Let's begin with the starting design, a 66-residue minibinder, and its target, a DUF4440 domain-containing protein from Ferrimonas.

Target sequence: MFRFLMIGLLFAPWAHAMEVVDPNTEINPIYDLFVQAYQQLDAAPLSQRYGVKACMMGVSERDGFFEGPEQIRTAYQRWFDKIRAKEGSIDIRFRVVNRNVSDETVTDAGFYLIRYSPAESSQQAPSEFAGKFIMTFRQDDQGEWQIEVDSASRVKAELFHQATAKQGLYFAEPFEIMAAQDSHPEP

Starting binder: MIDLLSDKNKEKVAAFTDEQKEALQEVDDEFREDGLYDGGELTDEDVATLFNFSNQKLFYRDFIFD

Structure prediction before any mutation:
Amino acid sequence: MFRFLMIGLLFAPWAHAMEVVDPNTEINPIYDLFVQAYQQLDAAPLSQRYGVKACMMGVSERDGFFEGPEQIRTAYQRWFDKIRAKEGSIDIRFRVVNRNVSDETVTDAGFYLIRYSPAESSQQAPSEFAGKFIMTFRQDDQGEWQIEVDSASRVKAELFHQATAKQGLYFAEPFEIMAAQDSHPEP
Amino acid sequence: MIDLLSDKNKEKVAAFTDEQKEALQEVDDEFREDGLYDGGELTDEDVATLFNFSNQKLFYRDFIFD
Repeated sequence: MFRFLMIGLLFAPWAHAMEVVDPNTEINPIYDLFVQAYQQLDAAPLSQRYGVKACMMGVSERDGFFEGPEQIRTAYQRWFDKIRAKEGSIDIRFRVVNRNVSDETVTDAGFYLIRYSPAESSQQAPSEFAGKFIMTFRQDDQGEWQIEVDSASRVKAELFHQATAKQGLYFAEPFEIMAAQDSHPEP
Repeated sequence: MIDLLSDKNKEKVAAFTDEQKEALQEVDDEFREDGLYDGGELTDEDVATLFNFSNQKLFYRDFIFD
């Protein structure tokens, strides 16, 4: 008597492999590398997370594209060094509003908020500005997610503040709120 | 564009450095060139946007261009 039982195939362990490929836990920490690089004014750890064929759009009208970790590191470090020389600091926060996942890539769209704080001796208040970004990530040969495309353009900061948190996407708090008069330069 | 500001915002701008005022005027000129204003009153949202973009313009001038 031959009996073909199909029920056991529905509980096979390989059915769980699809749930292990959740890019949120692997991609979200990359935004912390940006935060750390800005806080430390050190592009080296961040630049190593860019793939060998990565392309970053220059933000200046005088710049084109920066290609690969070395050019990207140099582009970041140039203005990080200028901030350090003026004894300033810079911070960045991210809000990812859309994550498109495919087999080989993840594409994020979102907003960032930057705070520049001049040297305390300058007696100038911190300032904030924002941008929107598209970043694409690709796994390398060792399964590590690397930045492949990095582009940004300016946006009014209201769009960062209005962004809605989505479950599993990177979503930062804004900077600590200060009294408006304390945040502005005073003669 | 200062004449179009509320009294509170005029006080904020009065405390700006010359560089901050210059950047603010440059952003206002860009917005008018792009047709983002119709020549009417500046809303609080418009002013907040002008301040944000002027902050970015100064940051770029200080750290990105030079």

Every structure and binding effect here was predicted by computer, and none was measured in a laboratory.

The binder met the target mainly through its third helix. At one end, binder E45 formed a salt bridge with target K156, and T49 and F53 leaned on that same lysine. In the middle, binder N52 and N55 hydrogen-bonded to the target's backbone. Farther along, binder F59 and F63 lay against a largely hydrophobic patch around target I83 and Y116, and the tail reached target S60 and K82. From the second helix, binder E30 added a salt bridge to target R154.

## Mutant 1: Y60K and D66N

Relative to the starting design, Y60K with D66N was predicted to be highly detrimental to binding. Binder Y60 had rested against target V59, while D66 had made a backbone hydrogen bond to target K82. The mutant could not be placed reliably, so there were no new contacts to read. Putting a charge beside a valine may have been costly, as may removing an acid near a lysine, but the effects could not be separated.

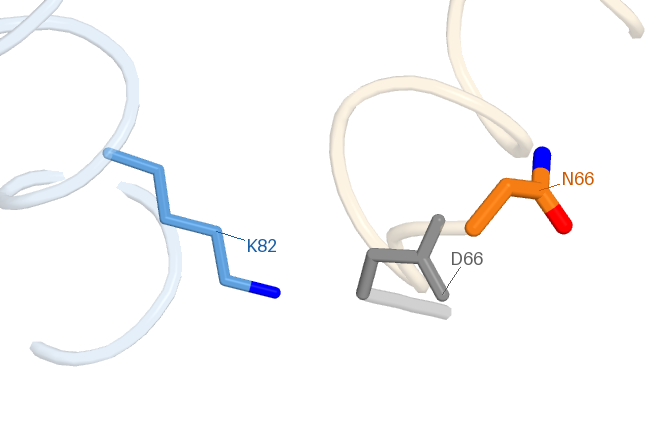
D66N near target K82, with the mutant laid onto the earlier pose, the old side chain in gray, the new one in orange and target residues in blue. Throughout, dashed lines are the polar contacts of just the one model drawn; some don't hold up in repeat predictions, and the text doesn't count them.

## Mutant 2: F53I

The F53I edit was expected to leave the binder much less able to bind. Binder F53 had covered target R154, V155 and K156, and with isoleucine there, no dependable complex emerged. Arginine and lysine have long hydrocarbon stems that can lie along a flat ring. A shorter, branched side chain probably could not offer that surface.

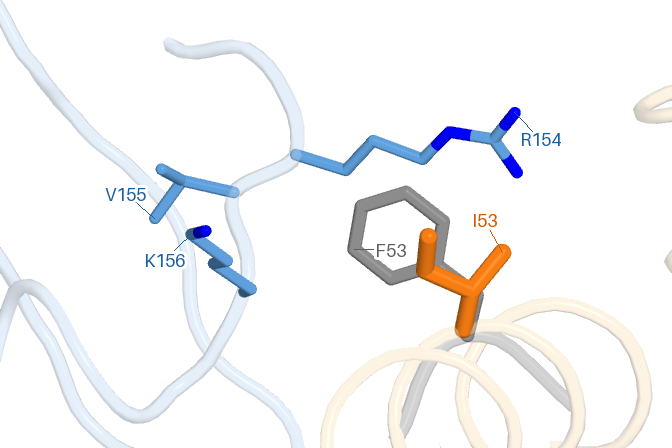
F53I beside target R154, V155 and K156, with the mutant laid onto the earlier pose.

## Mutant 3: T49D

With T49D, predicted affinity was higher than for the starting design. The binder's threonine had simply leaned on target K156, whereas aspartate kept that contact and added a salt bridge. Nearby, binder N52 exchanged its hydrogen bond to the backbone of target A157 for bonds to the backbones of A130 and V155. The charge pairing plausibly drove the gain, perhaps helped by that rearrangement. This became the best design so far, and T49D was carried forward.

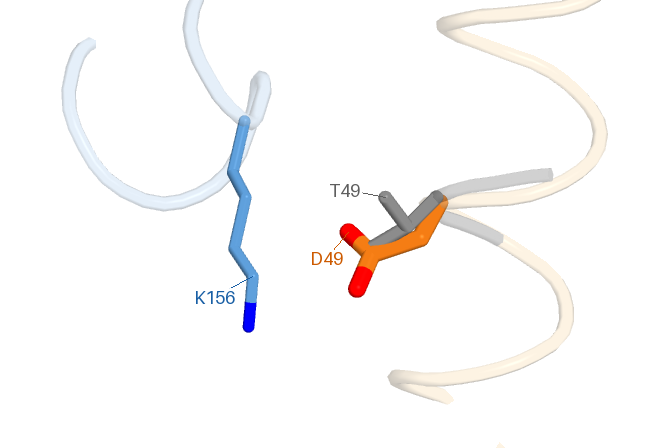
T49D and target K156.

## Mutant 4: V47E and F63M

For V47E with F63M, computed affinity declined steeply from the best design so far. Binder V47 had touched target P185, and F63 had nestled among target K82, I83, K86 and Y116. The mutant's position on the target was uncertain. One edit put a charge at a nonpolar contact and the other traded a rigid ring for a flexible chain, so either could have been responsible.

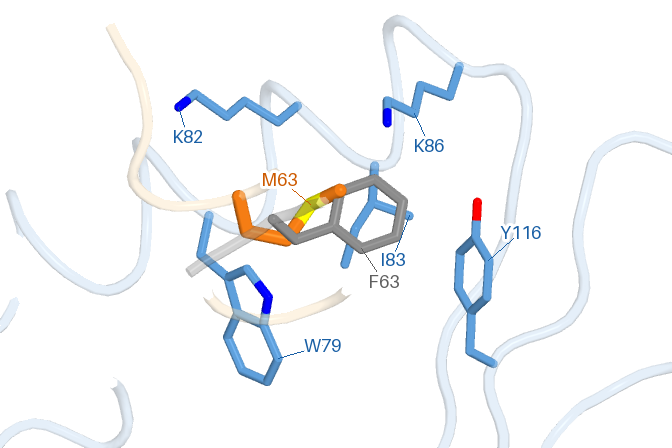
F63M among target W79, K82, I83, K86 and Y116.

## Mutant 5: F59L

The F59L edit hurt predicted binding badly. Binder F59 had occupied a pocket formed by target W79, I83, I90, Y116 and F129, and the leucine mutant found no convincing fit. Notice that leucine is hydrophobic too. Greasiness alone therefore seemed insufficient, and this aromatic-rich pocket probably needed the size and flat face of the ring.

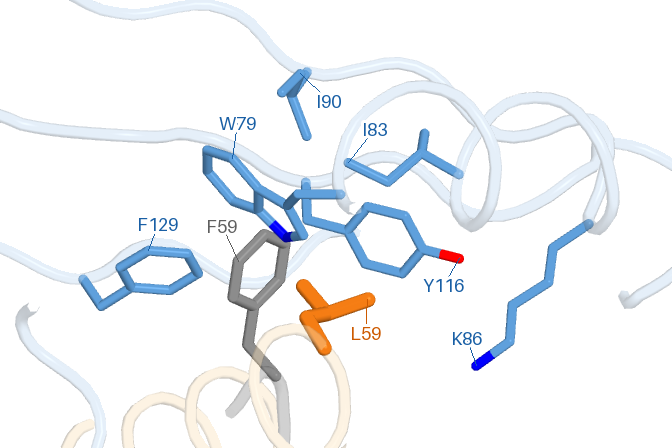
F59L among target W79, I83, K86, I90, Y116 and F129.

## Mutant 6: F51Y and F65Y

The pair F51Y and F65Y came out as roughly affinity-preserving in the prediction. Binder F51 had lain against target H184 and P185, but as tyrosine it only brushed P126, S127 and E128. At binder position 65, tyrosine kept the contact with target S60 and added a hydrogen bond to E61. A loss and a gain may have cancelled, or neither may have mattered much. The best design so far stayed as it was.

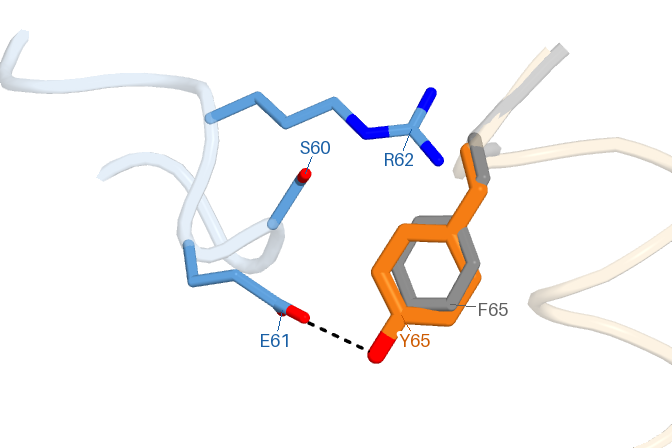
F65Y beside target S60, E61 and R62.

## Mutant 7: N55H and Y60W

Together, N55H and Y60W were likely to be very damaging to binding, according to the prediction. Binder N55 had sat against target S127 and F129 while hydrogen-bonding to the backbone of E128, and Y60 had touched target V59. No trustworthy arrangement was found for the mutant. Both edits added bulk, so crowding was a possible cause, though I could not assign it to either site.

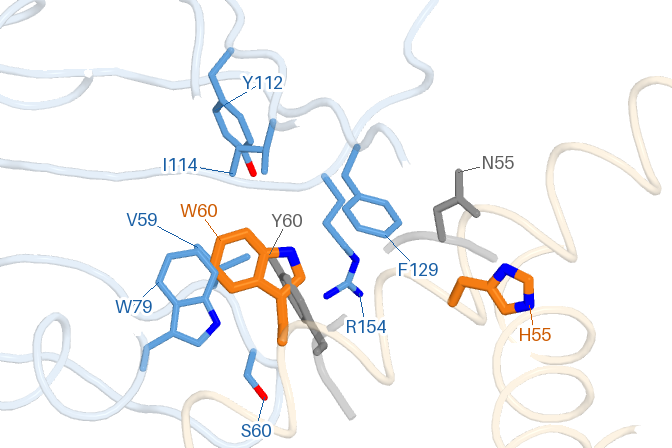
Y60W and N55H, with target V59, S60, W79, Y112, F129 and R154 among the residues drawn.

## Mutant 8: N9K and T17Q

N9K with T17Q was modelled as leaving the binder far less able to hold the target. Binder N9, in the first helix, had had no consistent target partner, and T17, in a loop, had only grazed target Q124. Even so, the mutant lacked a reliable placement. Those slight contacts did not explain so large a loss.

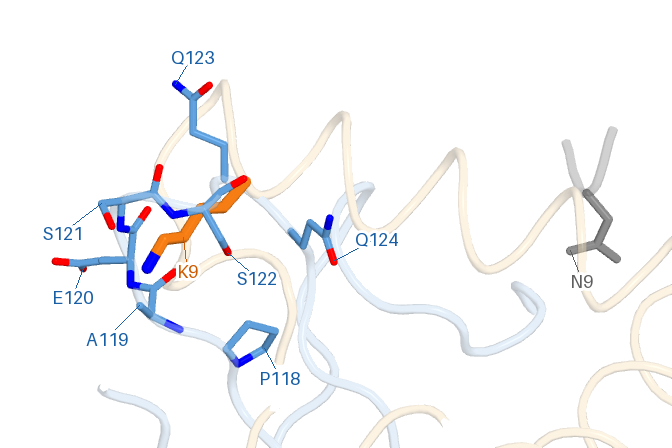
N9K near target P118 through Q124, with the mutant laid onto the earlier pose.

## Mutant 9: Y60H

For Y60H, predicted affinity was lower than for the best design so far. The binder's tyrosine had rested firmly on target V59, whereas histidine hardly reached it. A smaller, more polar ring was presumably a poorer partner for the valine, and the edit was dropped.

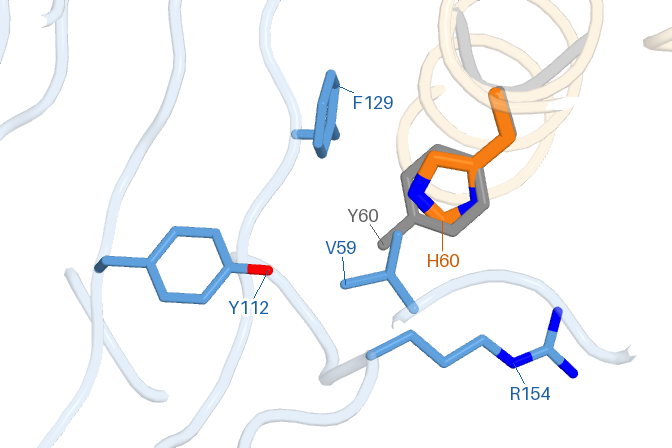
Y60H with target V59, Y112, F129 and R154.

## Mutant 10: N9Q

With N9Q, modelled affinity fell sharply. Where the binder's asparagine had made no lasting contact, the longer glutamine hydrogen-bonded to the backbone of target E186, near the end of that chain. The contacts did not account for this result, and it was a useful reminder that a new hydrogen bond need not make a better design.

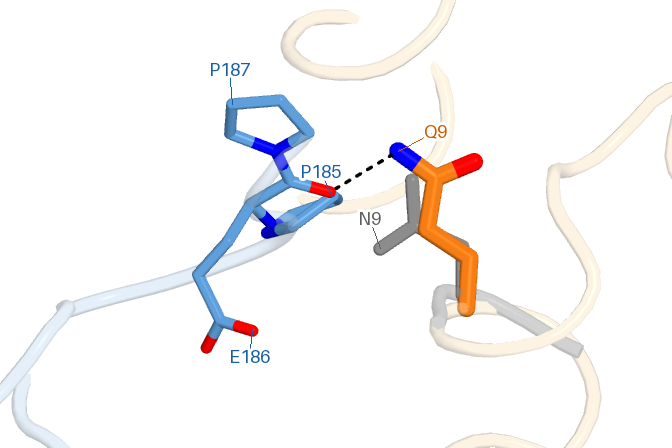
N9Q near target P185, E186 and P187, with the old binder laid onto the new pose.

## Mutant 11: N55L

The N55L edit was computed to hurt binding severely. Binder N55 had combined contact with target S127 and F129 with a hydrogen bond to the backbone of E128, and the leucine mutant had no well-defined position. Leucine is close to asparagine in size, but its side chain cannot hydrogen-bond. That pointed to the amide as important, and fitted the earlier loss with histidine, although that edit had not come alone.

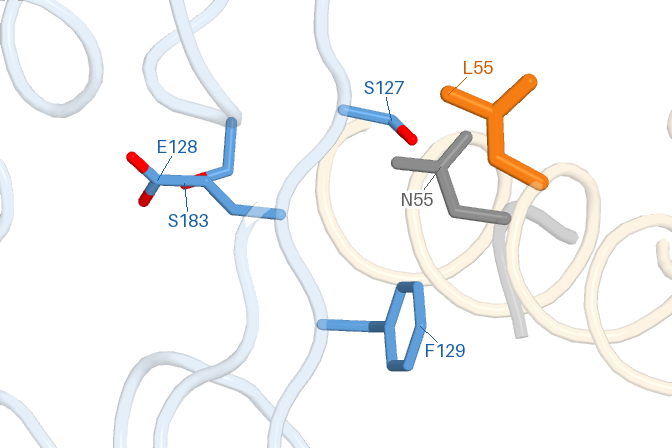
N55L beside target S127, E128, F129 and S183.

## Mutant 12: N52V and F63D

N52V with F63D was classed as strongly affinity-lowering in the prediction. Binder N52 had touched target F129 and A157 and bonded to the backbones of A130 and V155, while F63 had lain against target I83, Y116 and the neighbouring lysines. No credible complex was obtained. Valine could not make those side-chain hydrogen bonds, and aspartate, though attractive to lysines, offered little nonpolar surface. Either loss might have been enough.

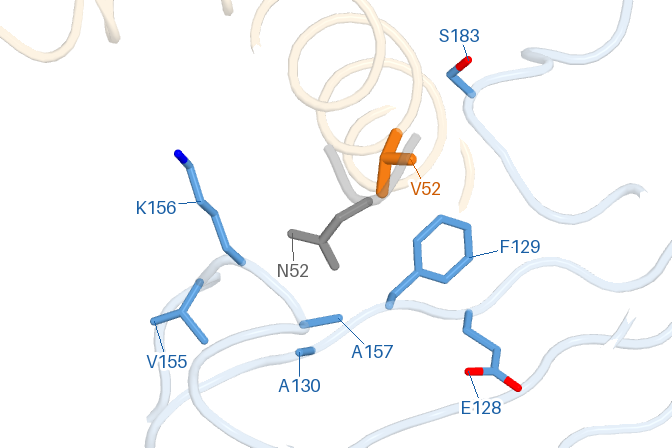
N52V among target E128, F129, A130, V155, K156, A157 and S183.

## Mutant 13: Q56N

Relative to the best design so far, Q56N was predicted to be about neutral for binding. Binder Q56 had leaned on target F129, and asparagine kept that contact while also touching R154. Elsewhere, binder N9 and T17 settled against target E186 and Q124, respectively. The site apparently tolerated a shorter amide, but the added contacts brought no clear benefit, so glutamine stayed.

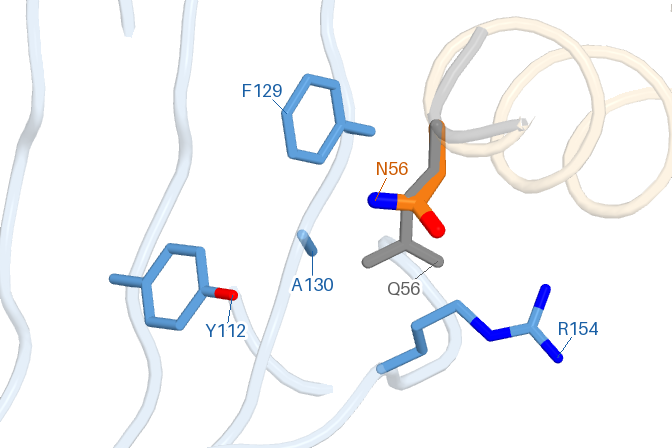
Q56N with target Y112, F129, A130 and R154.

## Mutant 14: Y60I and F65Y

Y60I with F65Y was expected to leave the binder better able to bind. Binder I60 only skimmed target V59 and S60, less contact than tyrosine had made with V59. Binder Y65, however, spread from target S60 onto E61 and R62, hydrogen-bonded to E61, and made a backbone hydrogen bond to K82.

It is tempting to credit Y65, but F65Y had given no net gain alongside F51Y, and neither edit was tested alone. Perhaps a compact, nonpolar residue at position 60 let the tail settle while still suiting the valine, as histidine had not. Both edits joined T49D in the best design so far.

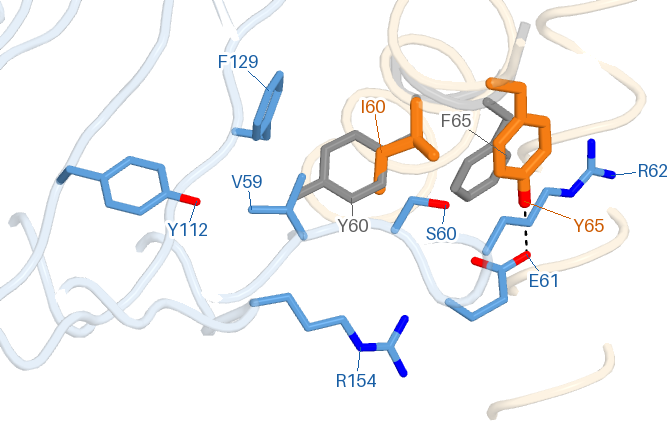
F65Y and Y60I, with target V59, S60, E61, R62, Y112, F129 and R154.

## Mutant 15: E30Y and F63M

For E30Y with F63M, computed affinity was far lower than for the best design so far. Binder E30 was by then only marginally in touch with target R154, while F63 still lay among target K82, I83, K86 and Y116. The mutant could not be positioned with any certainty. Every mutant that replaced F63 had fared badly, which cast suspicion on losing that ring, though another edit was always present.

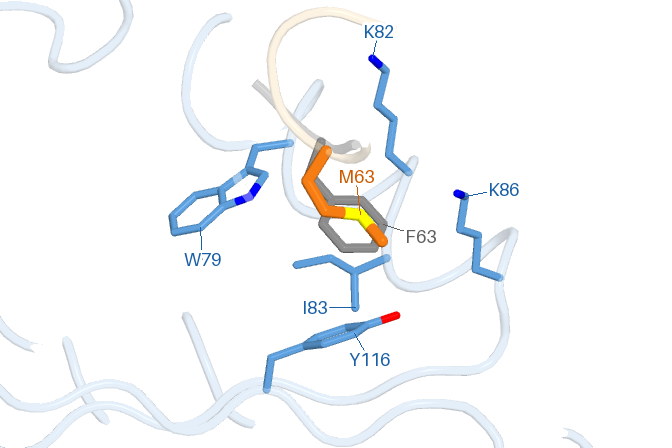
F63M surrounded by target W79, K82, I83, K86 and Y116.

## What this target wanted

The overall best was mutant 14, carrying T49D, Y60I and F65Y. It was predicted to bind far better than the starting design, and its interface was modelled with confidence.

Final binder: MIDLLSDKNKEKVAAFTDEQKEALQEVDDEFREDGLYDGGELTDEDVADLFNFSNQKLFIRDFIYD

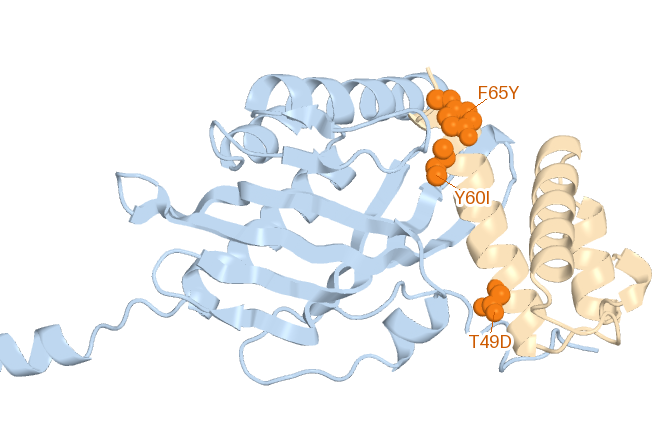
The whole final complex, with the target in pale blue, the binder in pale orange and the side chains that differ from the start as orange spheres.

So what did the predictions favor? The binder's third helix carried the interface, with phenylalanine at position 53 over target R154 to K156, at 59 in the pocket lined by W79, Y116 and F129, and probably at 63 beside I83. They favored acids at binder 45 and 49 around target K156, with direct evidence for D49. They also favored asparagine at binder 55, and probably 52, to hydrogen-bond with the target's backbone, while either amide served at 56. Toward the tail, they preferred binder I60 and Y65 as a pair, with Y65 bonding to target E61. In that design, binder I64 lay against target V59 and W79, and D66 formed a salt bridge with target R78.

The predictions argued against swapping the central rings for aliphatic side chains, replacing the backbone-binding amides with nonpolar ones, or putting histidine at binder 60. They also counselled caution at binder N9, where a residue with no steady target contact still proved sensitive to change.